Researcher: How does a minibinder cover exposed hydrophobic side chains while also satisfying the backbone hydrogen bonds of a strand edge? That is the problem on fungal U6 snRNA-associated Sm-like protein LSm6.

The target is: MSSIKKESSSGSENTGPSVFLSEIIGSSVTVRLHNGVEYLGNLQSIDGYMNIVLDETKEFVGGDQARNYGDVFIRGNNVLYISEA

The starting binder is: DLLTREEVELVFRLFREAARKGVVSARIFVQPLREEEDDDDSIYLAIFLLRNSKGRPVLVFEAVVYGRVLKRFLREAKRLFDVEIIRLPPAR

Modelled complex:
């Protein structure tokens, strides 16, 4: 119920991770999930909970297996890391 | 959910690979999720933002870990990178 949104003034609260994540919007990224699946795609959006939208997304499982999904939404709780490609 | 043992090992590999690829700094946001009398048993959310020498973020990851594991991550990051730790208020 309680939240951590004290001092959530725009612009002046640039110490949160979401401010830094916006620098990579528009880039090609690899997103690795906790279950070992990886997605390669263009980062369309990301929020402070690491909820992610990718486009032109390829899925990799255990190596070179690839599926193309177009637009993909990834819940932040599944994300282990995001790396620029 | 807490990182698995395999994911903990992956994070150490990520640190070493990042260092080889020119990462020089890490900003680490740390938030207690559950505080315990023995801090090694507390649970933390930690978000690592790694930047190259031009200041551009190139790796971001999030970890939910026991305090004893967090200490290991911080020690390794400090050996490899210029580290800034930002402590966030407890989640509750």
């Amino acid at each position: 119920m309680s939240s951590i949104k004290k001092e959530s003034s725009s612009g002046s609260e640039n110490t949160g991770p979401s401010v830094f994540l916006s620098e990579i919007i528009g880039s090609s990224v690899t997103v690795r999930l906790h279950n070992g699946v990886e997605y390669l795609g263009n980062l369309q959006s990301i929020d402070g909970y690491m909820n992610i939208v990718l486009d032109e997304t390829k899925e990799f499982v255990g190596g070179d297996q690839a599926r193309n999904y177009g637009d993909v939404f990834i819940r932040g709780n599944n994300v282990l890391y995001i790396s620029e490609a | 959910d807490l990182l698995t043992r395999e994911e903990v090992e992956l994070v150490f590999r990520l640190f070493r690979e990042a260092a080889r690829k020119g990462v020089v700094s890490a900003r680490i946001f740390v938030q207690p999720l559950r505080e315990e009398e023995d801090d090694d048993d507390s649970i933390y959310l930690a978000i690592f933002l790694l930047r190259n020498s031009k200041g551009r973020p190139v790796l971001v990851f999030e970890a939910v870990v026991y305090g004893r594991v967090l200490k290991r991550f911080l020690r390794e990051a400090k050996r490899l990178f210029d580290v800034e730790i930002i402590r966030l208020p407890p989640a509750r």

Modeller: Binder strand 3 pairs with the target's L80, I82 and E84, while strands 1 and 2 face the target helix carrying P17 and F20. Every structure and effect here comes from a computed assessment of the interface, not from measurement.

Researcher: Call the best design so far the parent. What does Q31Y do to it?

Modeller: Affinity is expected to stay about the same. On strand 1, glutamine grazes the target's I4; tyrosine, in a shifted pose, only brushes G16 and P17. The parent stays.

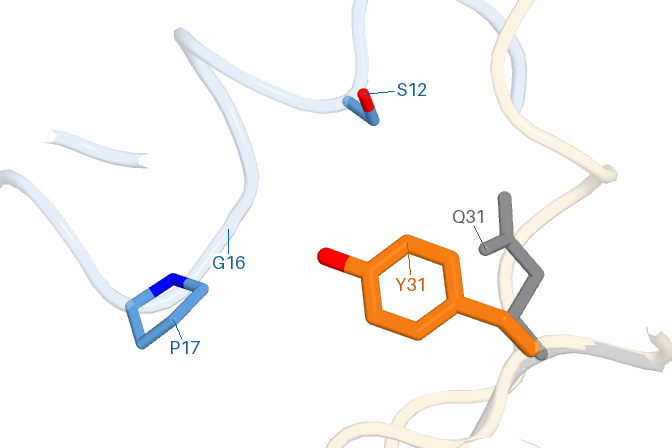
Q31Y near target S12, G16 and P17, with the old binder overlaid on the new pose, the old side chain gray, the new orange and target residues blue. Each close-up shows one of several predicted models, with close polar atoms joined by dashes; the text goes by what most predictions agree on, which may be fewer bonds.

Researcher: And P89R?

Modeller: Predicted affinity hardly moves. Neither proline nor arginine makes a steady target contact from this loop, and the change is dropped.

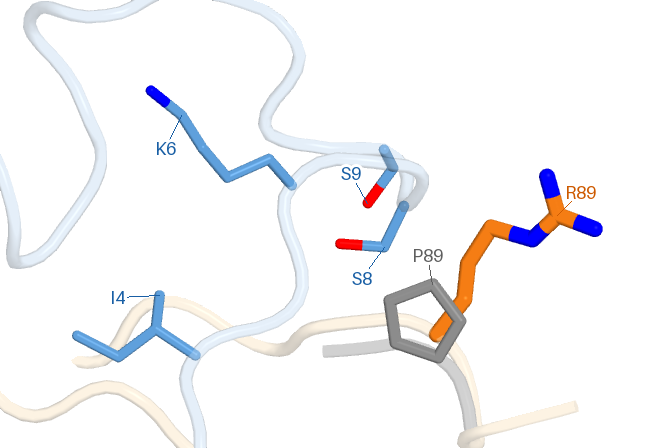
P89R with target I4, K6, S8 and S9.

Researcher: What about R27P+L49E?

Modeller: That pair is expected to reduce affinity greatly and is discarded. Both original strand residues touch the target's F20, but the variant cannot be placed reliably. Proline may disrupt strand 1, or glutamate may be costly beside an aromatic ring.

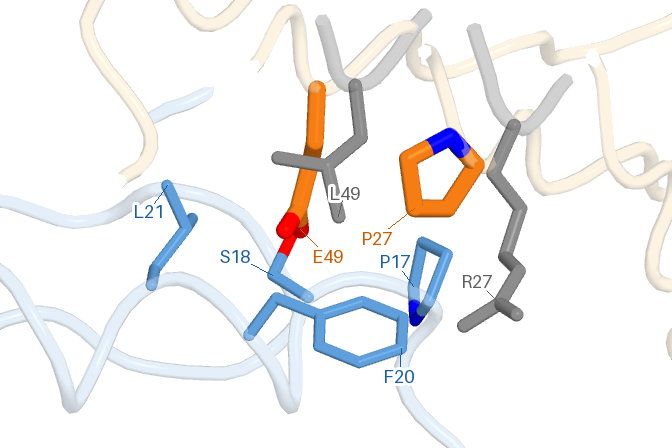
R27P+L49E with target P17, S18, F20 and L21.

Researcher: How does E7K+F61Y fare?

Modeller: A large reduction in affinity is expected, so the parent stands. Its E7, on helix 1, hydrogen-bonds to the target's H34, and its F61, on strand 3, rests against the target's Y81. The variant's pose is uncertain, and the charge reversal cannot be separated from the added hydroxyl.

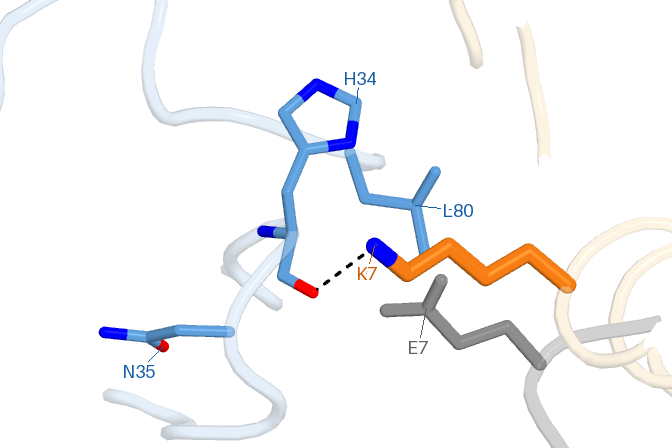
E7K with target H34, N35 and L80.

Researcher: What happens with P57I?

Modeller: It is expected to enhance affinity greatly, giving a new parent. In the loop before strand 3, proline touches the target's E23 and I24; isoleucine keeps both and reaches F20. A beta-branched residue with a free backbone NH plausibly suits the entrance to a strand better than proline.

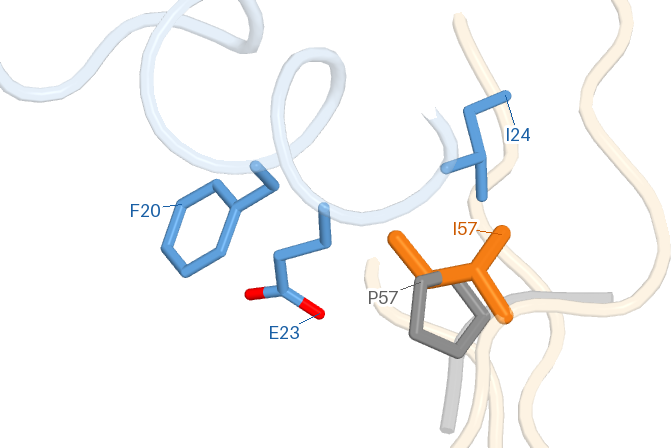
P57I with target F20, E23 and I24.

Researcher: And R27T+L49F?

Modeller: This step is expected to enhance affinity and is carried forward. Threonine retains arginine's contact with the target's F20. On strand 2, leucine meets only F20, whereas phenylalanine spans the target's P17, F20 and L21, although binder V60 loses L21. Broader hydrophobic coverage is a likely reason, but the changes come together.

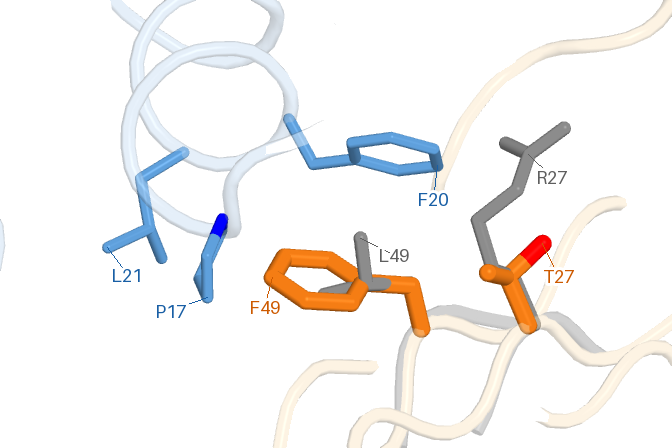
R27T+L49F with target P17, F20 and L21.

Researcher: What does L14D do?

Modeller: Expected affinity is reduced, so leucine stays. From helix 1 it lies against the target's Y81, which aspartate scarcely reaches. A short, charged side chain is probably poor cover for that ring.

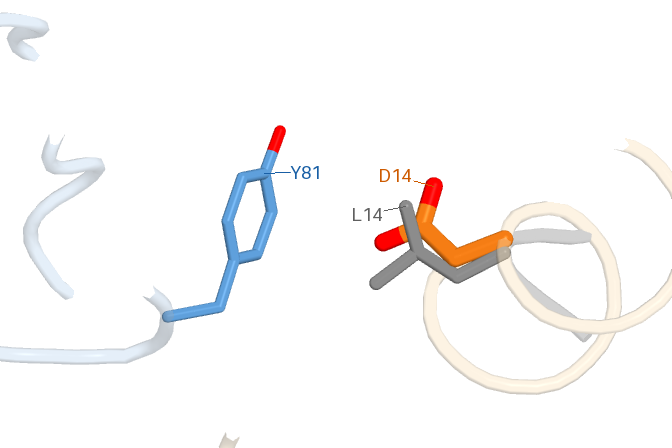
L14D with target Y81.

Researcher: How about E7Q+I57K?

Modeller: Together they are expected to reduce affinity sharply, and neither is kept. Glutamine preserves the hydrogen bond to the target's H34 but loses packing against H34 and L80. Lysine still touches the target's F20 and I24, and forms a salt bridge to E23 and hydrogen bonds to E84. However, the pose shifts: binder R51 loses its E23 bridge, and binder V58 its backbone bond to E84. The new polar contacts may merely displace existing ones.

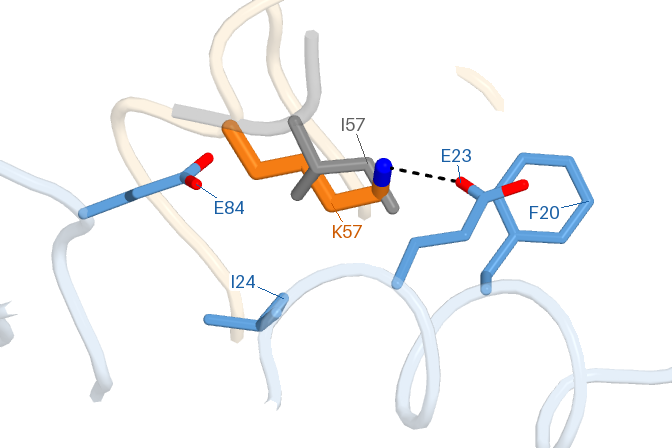
I57K with target F20, E23, I24 and E84.

Researcher: And F49G+V60I?

Modeller: The prediction is reduced affinity, leaving the parent in place. Glycine gives up nearly all the ring's contact with the target helix. On strand 3, isoleucine keeps valine's backbone bond to the target's I82 and adds contact with L21, I24 and M50, apparently too little to compensate.

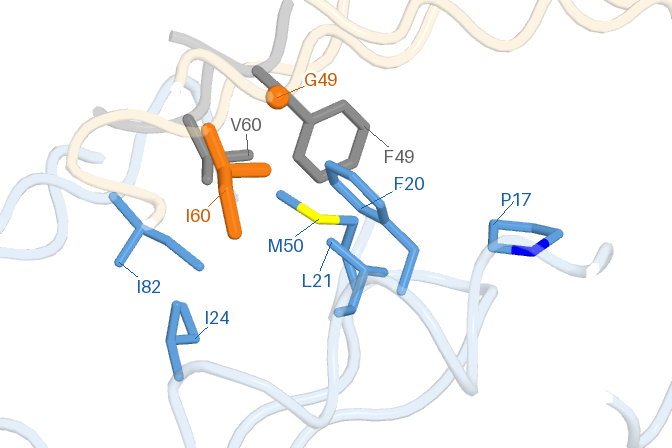
F49G+V60I with target P17, F20, L21, I24, M50 and I82.

Researcher: What about F49L alone?

Modeller: It is expected to reduce affinity greatly, so F49 stays. Leucine holds the target's F20 but loses P17 and L21, and binder T27 and R51 also come away from F20. This isolates the ring's value. The milder loss with glycine hints that V60I helps in that pair.

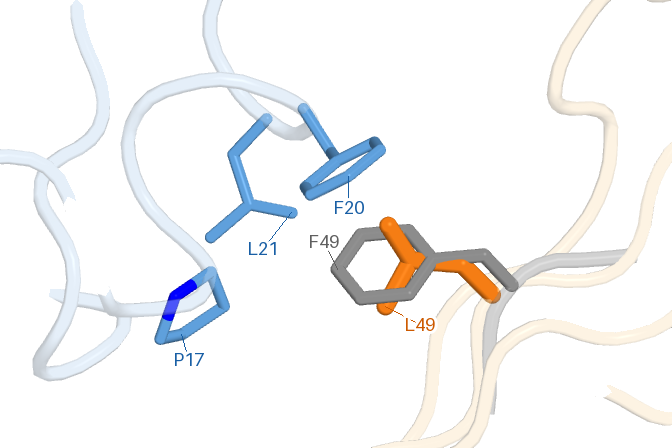
F49L with target P17, F20 and L21.

Researcher: What follows from F49Y+V58N?

Modeller: Reduced affinity is expected, and the pair is dropped. Tyrosine keeps the target's F20 and L21 but trades packing against P17 for a hydrogen bond to its backbone. Asparagine maintains strand pairing with the target's E84 without valine's packing. Either increase in polarity could be responsible.

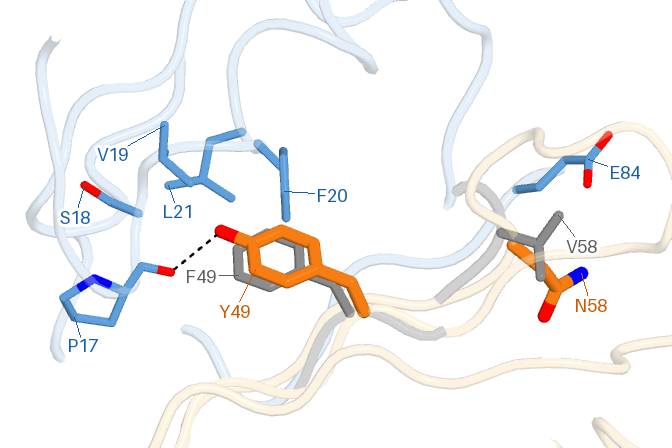
F49Y+V58N with target P17, F20, L21 and E84.

Researcher: And F61I+E62R?

Modeller: These strand 3 changes are expected to enhance affinity, and both enter the parent. Isoleucine only skims the target's L80 and Y81, where phenylalanine leans on Y81. Arginine keeps glutamate's contact with the target's M50 and restores a backbone bond to L80 seen in the starting design. Binder I47 also reaches M50. The strand may sit better, though neither change can take sole credit.

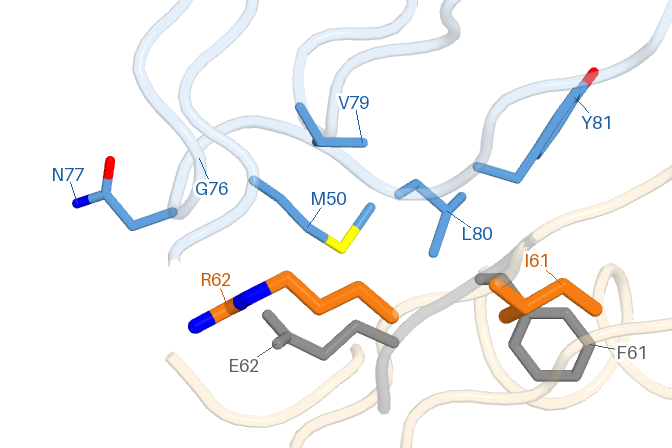
F61I+E62R with target M50, G76, N77, V79, L80 and Y81.

Researcher: How does I47V+R51M compare?

Modeller: No appreciable difference in affinity is predicted, so the parent remains. On strand 2, valine keeps the target's M50 but loses P17, while methionine keeps F20 but loses the E23 salt bridge. That bridge seems dispensable here.

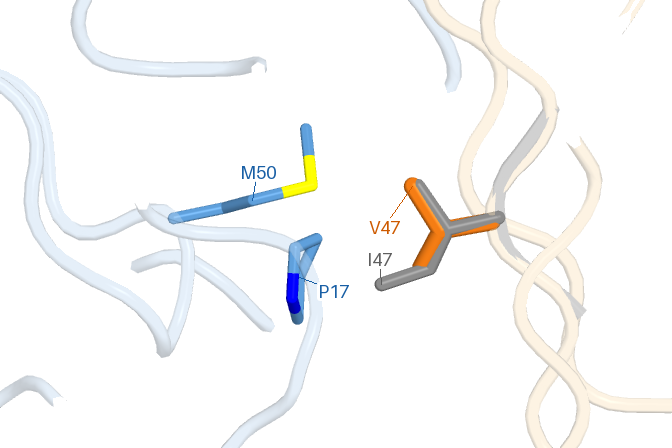
I47V with target P17 and M50.

Researcher: What does I57V do?

Modeller: It is expected to leave affinity essentially unchanged, and isoleucine is retained. Valine touches the target's I24 but loses F20 and E23. The earlier gain may therefore owe more to replacing proline with a branched residue than to reaching F20.

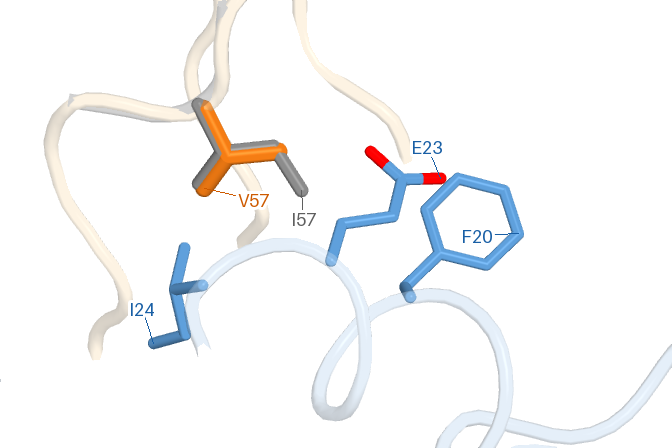
I57V with target F20, E23 and I24.

Researcher: And V58R+R62Y?

Modeller: This step is expected to reduce affinity and is set aside. Arginine at 58 swaps valine's packing against the target's E84 for a salt bridge. Tyrosine at 62 keeps the target's M50, and both backbone bonds persist, but binder I47 loses M50. These contacts do not clearly explain the decline.

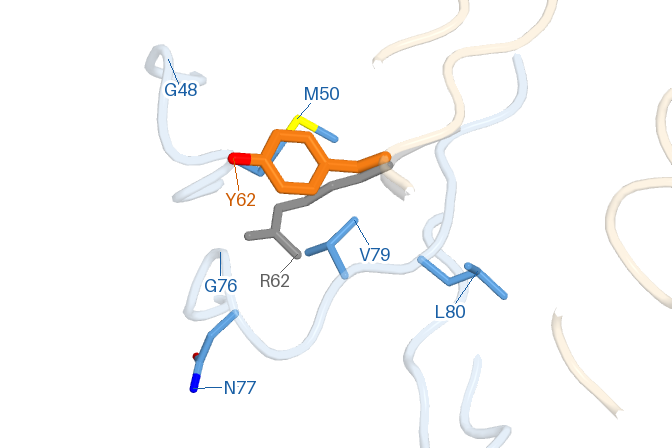
R62Y with target G48, M50, G76, N77, V79 and L80.

Researcher: What about I47L?

Modeller: Modelled affinity is about level, so the parent stays. Leucine keeps the target's P17 and gives up M50, suggesting that this position has some latitude.

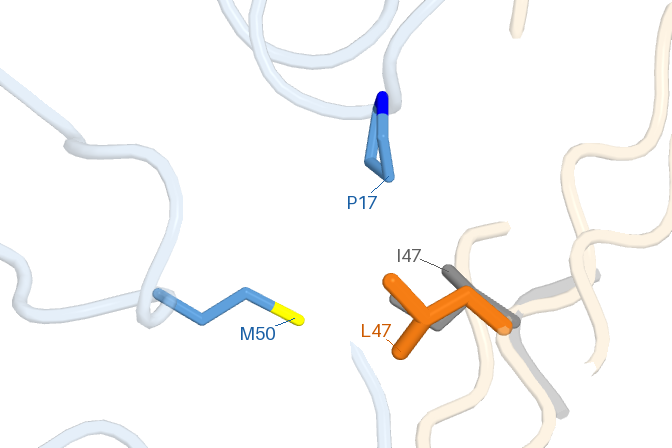
I47L with target P17 and M50.

Researcher: Which design is best overall?

Modeller: The one carrying R27T+L49F+P57I+F61I+E62R. Its interface is confidently predicted, and the changes are expected to enhance affinity greatly over the start.

Its sequence is: DLLTREEVELVFRLFREAARKGVVSATIFVQPLREEEDDDDSIYLAIFFLRNSKGRIVLVIRAVVYGRVLKRFLREAKRLFDVEIIRLPPAR

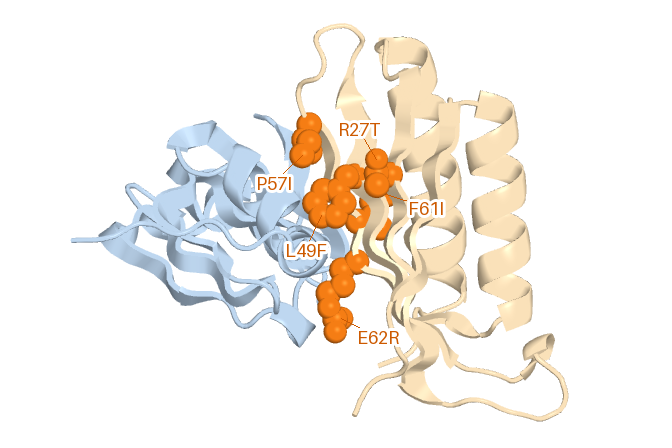
The whole final complex, with the target pale blue, the binder pale orange and side chains that differ from the start as orange spheres.

Researcher: What does this target want from a binder?

Modeller: The predictions favor backbone pairing from binder positions 58, 60 and 62 to the target's E84, I82 and L80, beside a hydrophobic cover for its helix. They favor phenylalanine at 49 across the target's P17, F20 and L21, isoleucine or valine at 57 against its I24, and leucine at 14 against its Y81. Binder I61 and R62 are favored as a pair, while position 47 tolerates similar aliphatic residues.

Avoid a smaller side chain at 49, proline at 57 and aspartate at 14. With less certainty, since the evidence comes from paired changes, the predictions also favor keeping binder E7 and V58, and keeping polar groups out of position 49.